Interviewer: The target is the DUF493 domain-containing protein from Campylobacter: MANICDLNGKPDIKYPIFWEYKVIFDASEDANAKISQIVKDREHKVKFSKFSKDEKYASYDVSVLVFSEEERLEIFSALKHSAKYVL

The starting nanobody, numbered sequentially along its chain, is: QVQLQESGGGLVQAGGSLRLSCAASGTIREILGTGWYRQAPGKEREFVATIDSRGYINYADSVKGRFTISRDNAKNTVYLQMNSLKPEDTAVYYCAVVAILRGEGDTPYTYWGQGTQVTVSS

Computed backbone of the complex, before any changes:
Amino acid sequence: MANICDLNGKPDIKYPIFWEYKVIFDASEDANAKISQIVKDREHKVKFSKFSKDEKYASYDVSVLVFSEEERLEIFSALKHSAKYVL
Amino acid sequence: QVQLQESGGGLVQAGGSLRLSCAASGTIREILGTGWYRQAPGKEREFVATIDSRGYINYADSVKGRFTISRDNAKNTVYLQMNSLKPEDTAVYYCAVVAILRGEGDTPYTYWGQGTQVTVSS
Repeated sequence: MANICDLNGKPDIKYPIFWEYKVIFDASEDANAKISQIVKDREHKVKFSKFSKDEKYASYDVSVLVFSEEERLEIFSALKHSAKYVL
Repeated sequence: QVQLQESGGGLVQAGGSLRLSCAASGTIREILGTGWYRQAPGKEREFVATIDSRGYINYADSVKGRFTISRDNAKNTVYLQMNSLKPEDTAVYYCAVVAILRGEGDTPYTYWGQGTQVTVSS
């Protein structure tokens, strides 16, 4: 596994980058609509991954072109507020 | 291969304006996004303004209302109009381009310019 942390343990992420979020919604939710409201017109891709075993949850891979740590974390926070889980 | 040419930097008095350009050339199939970043002496590089292929624009809080990013897709060129310049805007400004190349599939690559100096005197 590649170590991208600097000497102080902070992630050493080089922007701009496509960042991948893995998000989990209740299977009954319109996840694409909720994700679209958060990522807006940014360059992005949303891919359904799988249902949970009991089919209560659906997971999605959301790839977004981000240009700063502030942007990456803003999107993470918005996804976390909207989704059941963000991994 | 992609080459980036930044231009438009220089010395200007506080309150003045400069227009930076970032022209991309080479074996480009598609530009996915362009960002302006800046780095002042002794500071970390920070994002300034970004525009992607879908037209999404973002500005750092410190430049909102003073700087405007725009692009000319026919020339593969992105501009940064910098108005109401302040001494704290003094930095080397870099453009970064995220592009997909001809013959390279859909893998995006990031390219950086060599930088252009902007100096704002009081």

Designer: All structures and binding effects here are computed estimates that await experimental confirmation.

Interviewer: Round one makes the edit Tyr56Lys in the binder's CDR2. What happens?

Designer: It is predicted to diminish binding sharply, leaving no reliable pose. Tyr56 rests against the target's Asp41 and Arg42 and hydrogen-bonds to Arg42. Lysine gives up the ring and probably brings unwelcome positive charge near that arginine.

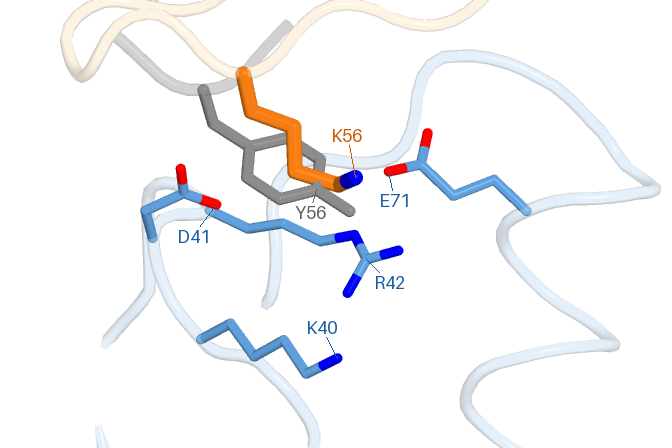
Tyr56Lys near the target's Asp41 and Arg42, with the old side chain gray, the new one orange and target residues blue. Throughout, dashed lines are the polar contacts of just the one model drawn; some don't hold up in repeat predictions, and the text doesn't count them.

Interviewer: What about Asn58Arg, also in CDR2?

Designer: That is predicted to boost binding, and it becomes the incumbent. Asn58 only grazes the target's Glu71. Arginine lies against it and forms salt bridges with Glu70 and Glu74, apparently outweighing repulsion from the target's Arg42. The binder's Phe47 also gains contact with the target's Phe67.

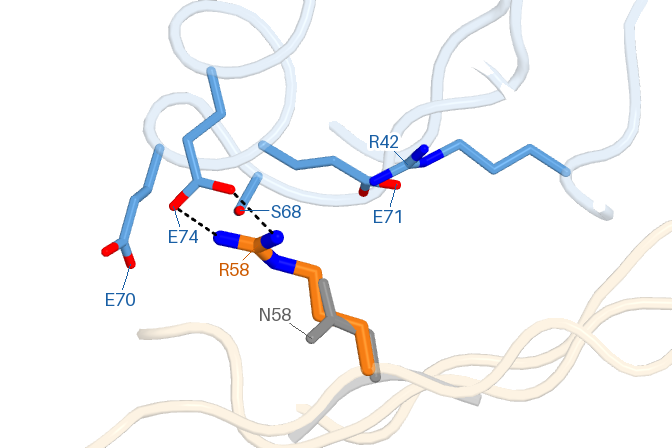
Asn58Arg with the target's Arg42, Glu70, Glu71 and Glu74.

Interviewer: And Thr110Ile in CDR3?

Designer: Predicted binding diminishes, so threonine stays. Both side chains sit against the target's Pro16, and the contacts don't explain the loss.

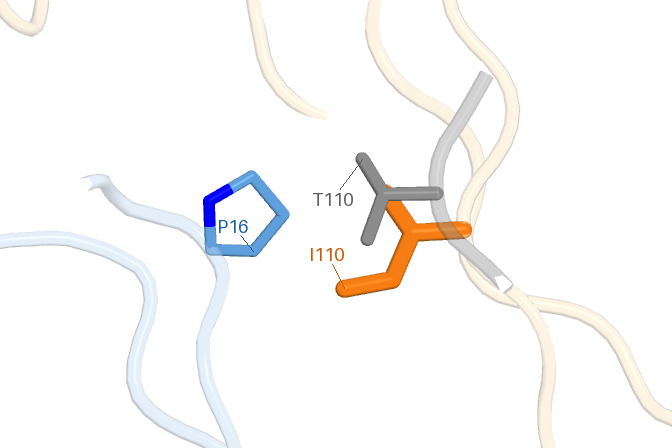
Thr110Ile beside the target's Pro16.

Interviewer: How does Arg54Asn + Arg58Tyr fare?

Designer: The pair is predicted to diminish binding greatly. Arg54's contacts with the target's Asp41 and Glu43 disappear, as do Arg58's salt bridges, and neither replacement finds a steady partner. The pose shifts, taking the binder's Ala96 and Trp112 off the target's Pro16. Removing two positive charges facing an acidic surface may be responsible.

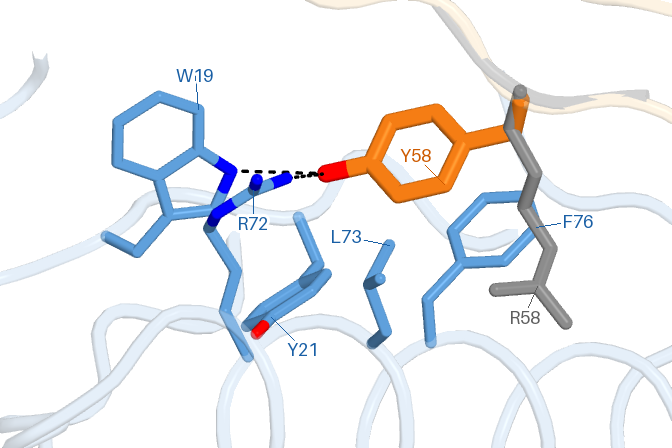
Arg58Tyr near the target's Trp19, Tyr21, Arg72, Leu73 and Phe76, with the old binder laid onto the new pose.

Interviewer: What comes of Leu32Pro + Gly33Phe in CDR1?

Designer: Expected binding diminishes steeply, with no dependable pose. Leu32 nestles against the target's Phe18 and Glu43, while Gly33 skims Leu65 and Phe67. Proline could distort the loop, or phenylalanine could crowd the interface.

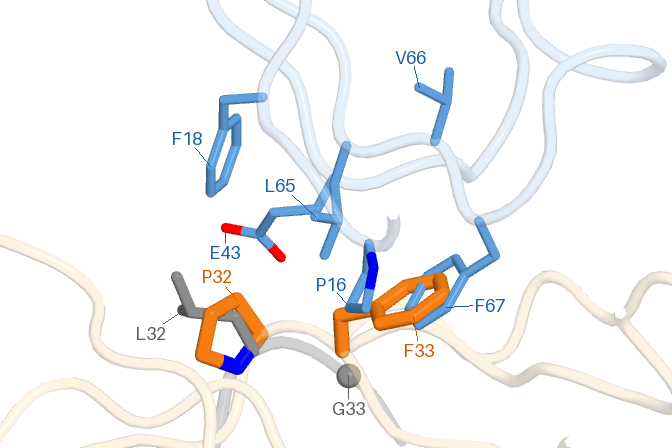
Leu32Pro + Gly33Phe laid onto the earlier pose, near the target's Phe18, Glu43, Leu65 and Phe67.

Interviewer: And Thr34Phe + Ser53Trp?

Designer: These are predicted to diminish binding severely, and the placement becomes uncertain. Thr34 brushes the target's Phe67, and Ser53 hydrogen-bonds to its Glu43. Either large ring may lack room.

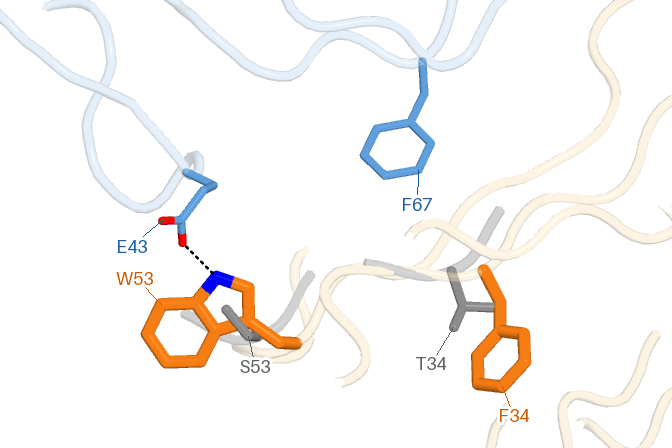
Thr34Phe + Ser53Trp with the target's Glu43 and Phe67.

Interviewer: Next is Arg58Tyr + Thr110Tyr.

Designer: Computed binding is much diminished, without a credible pose. Tyrosine cannot make Arg58's salt bridges, and a ring at 110 may fit poorly against the target's Pro16. The two effects can't be separated.

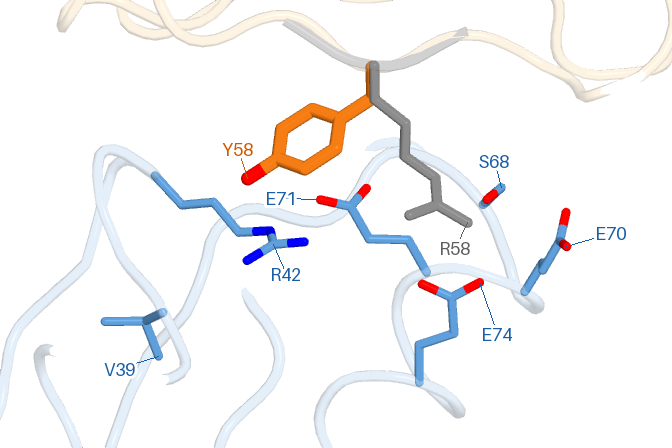
Arg58Tyr laid onto the earlier pose, near the target's Arg42, Glu70, Glu71 and Glu74.

Interviewer: What does Asp52Asn + Pro108Ala do?

Designer: It is predicted to boost binding, and both edits join Arg58 in the incumbent. In CDR2, position 52 moves its hydrogen bond from the backbone of the target's Glu43 to that of Asp41. In CDR3, alanine keeps little of proline's contact with the target's Phe18. Shedding a negative charge beside acidic residues plausibly helps, but neither edit is tested alone.

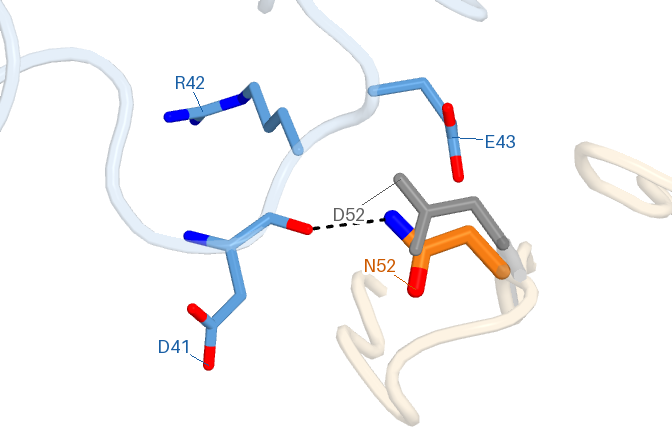
Asp52Asn with the target's Asp41, Arg42 and Glu43.

Interviewer: How about Gly33Ser + Asn52Lys?

Designer: The prediction is heavily diminished binding, with no trustworthy pose. Serine adds a side chain where Gly33 skims the target's Phe67. Lysine replaces Asn52, with its backbone hydrogen bond, and might be repelled by the target's Arg42.

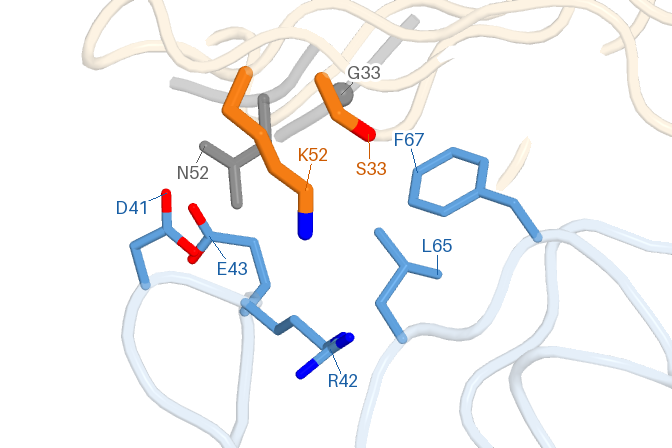
Gly33Ser + Asn52Lys near the target's Asp41, Arg42, Glu43, Leu65 and Phe67.

Interviewer: And Gly33Pro + Thr50His?

Designer: Together they are predicted to diminish binding markedly. Pro33 presses on the target's Glu43, Leu65 and Phe67, His50 keeps threonine's contact with Phe67, and the binder's Asn52 gains a hydrogen bond to Glu43. However, the binder's Leu32 leaves Phe18, Ser53 loses its bond to Glu43, and Ala96 leaves Pro16. The new contacts seem to displace more useful ones.

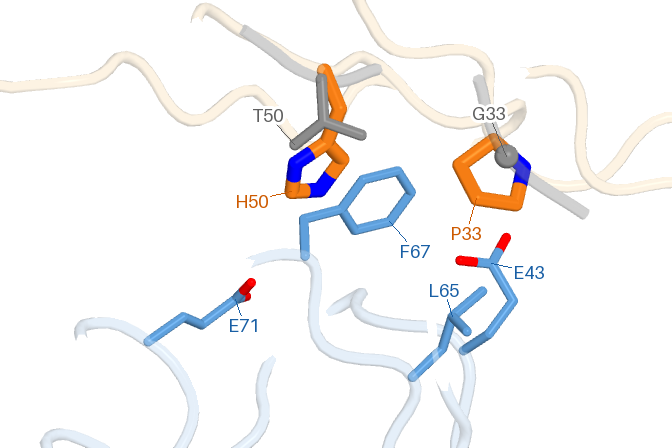
Gly33Pro + Thr50His with the target's Glu43, Leu65, Phe67 and Glu71.

Interviewer: What happens with Gly35Lys?

Designer: This single edit is predicted to diminish binding drastically, and no convincing pose remains. Gly35 lies just within reach of the target's Phe67, where a long, charged side chain probably cannot be buried.

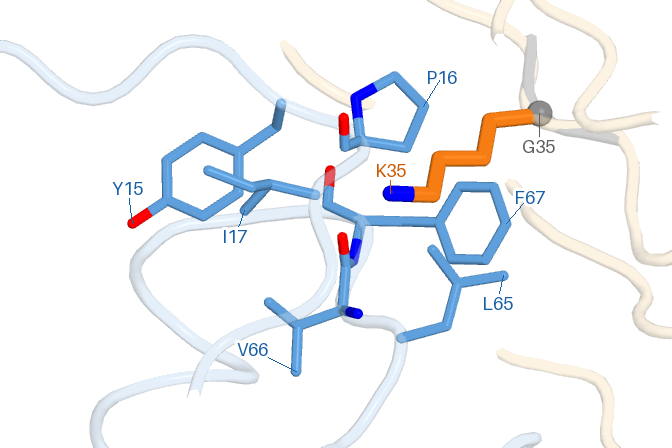
Gly35Lys laid onto the earlier pose, near the target's Tyr15, Pro16, Leu65 and Phe67.

Interviewer: Now consider Asn52Tyr + Arg58Tyr.

Designer: Predicted binding is essentially unchanged, so the incumbent stands. Tyr52 trades the Asp41 bond for contact with the target's Arg42, Leu65, Phe67 and Glu71, hydrogen-bonding to Glu71 and the Leu65 backbone. Tyr58 lies along Glu70, Glu71 and Glu74, replacing the Glu74 salt bridge with a hydrogen bond. The binder's Arg54 gains a salt bridge to Asp41 and Val98 reaches Phe67, but Ser53 and Ala96 lose their contacts. Gains and losses appear to cancel.

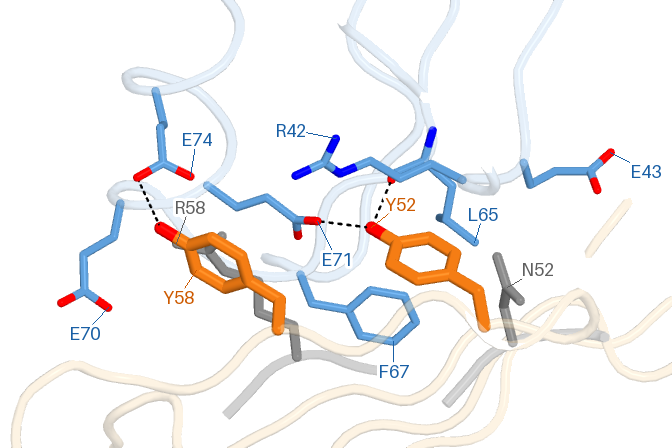
Asn52Tyr + Arg58Tyr with the target's Arg42, Leu65, Phe67, Glu70, Glu71 and Glu74.

Interviewer: And Asn52Arg + Arg58Tyr?

Designer: Modelled binding diminishes sharply, and the pose is unreliable. Only position 52 differs from the previous round, so alongside Tyr58 it suits tyrosine far better than arginine. Positive charge there may conflict with the target's Arg42, which would also fit the lysine result.

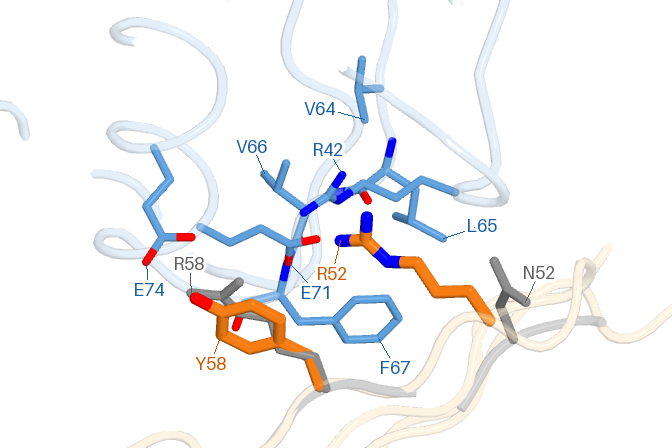
Asn52Arg + Arg58Tyr laid onto the earlier pose, near the target's Arg42, Leu65, Phe67, Glu71 and Glu74.

Interviewer: What about Ala96Glu + Thr110Gly in CDR3?

Designer: They are predicted to diminish binding greatly, with no settled pose. Both original residues touch the target's Pro16. Glutamate would push charge against that nonpolar ring, while glycine removes a side chain, and either could matter.

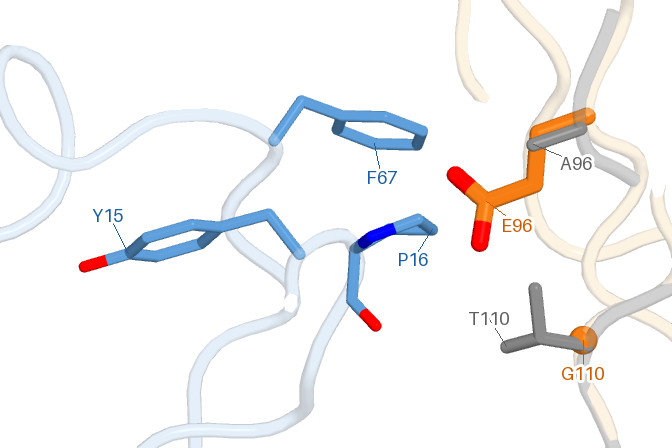
Ala96Glu + Thr110Gly laid onto the earlier pose, near the target's Tyr15, Pro16 and Phe67.

Interviewer: And Thr110Ser?

Designer: Expected binding holds about level, and the incumbent keeps threonine. Serine makes only faint contact with the target's Pro16, so close packing here seems dispensable. Given the isoleucine result, a small, polar side chain may matter more.

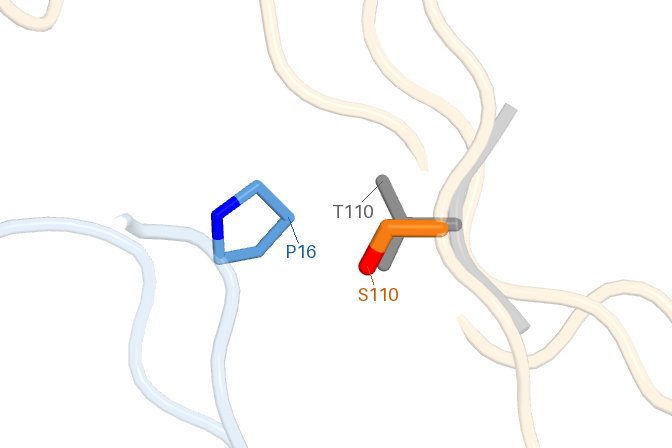
Thr110Ser beside the target's Pro16.

Interviewer: How does Ser53Asn fare?

Designer: It makes no real difference to predicted binding, so serine remains. The hydrogen bond to the target's Glu43 goes, while the binder's Tyr56 gains one to the target's Glu71, perhaps compensating.

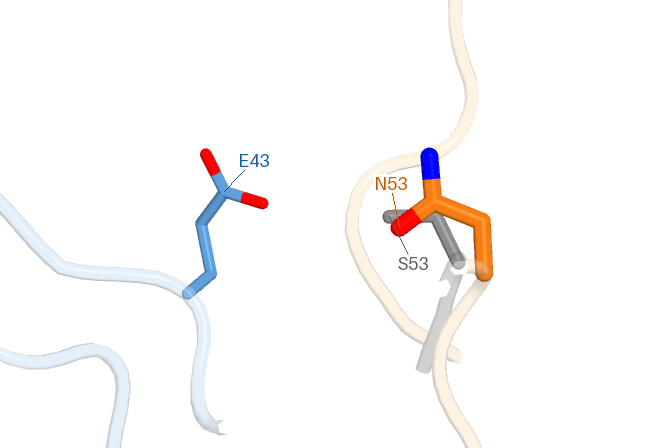
Ser53Asn beside the target's Glu43.

Interviewer: Which design comes out best overall?

Designer: The one carrying Asp52Asn + Asn58Arg + Pro108Ala. It has a confidently modelled interface and is predicted to bind far better than the start.

Its sequence is: QVQLQESGGGLVQAGGSLRLSCAASGTIREILGTGWYRQAPGKEREFVATINSRGYIRYADSVKGRFTISRDNAKNTVYLQMNSLKPEDTAVYYCAVVAILRGEGDTAYTYWGQGTQVTVSS

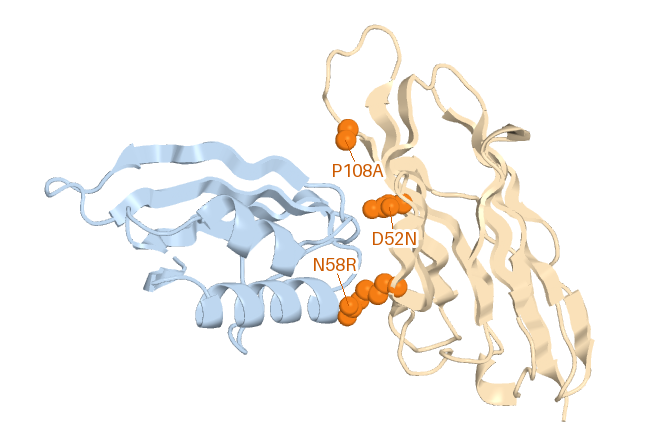
The final complex, with the target pale blue, the binder pale orange and the changed side chains as orange spheres.

Interviewer: What does this target want from a binder?

Designer: The predictions favor close, uncharged packing over its Pro16, Phe18, Leu65 and Phe67, supplied by the binder's Leu32, Tyr37, Phe47, Thr50, Ala96, Val98 and Trp112. Beside that patch, they favor glycine at binder position 35 and threonine or serine at 110.

Along the target's Asp41 to Glu43, they favor the binder's Tyr56, with Arg54 retained, a neutral hydrogen-bonding residue at 52 and a small polar one at 53. The target's acidic helix, around Glu71 and Glu74, suits arginine at 58, while tyrosine there keeps pace only when paired with Tyr52.

Lysine at binder position 35 or 56 and isoleucine at 110 are disfavored individually. Positive charge at 52, replacing Gly33, large rings at 34 or 53 and glutamate at 96 also look risky, though that evidence comes only from paired edits.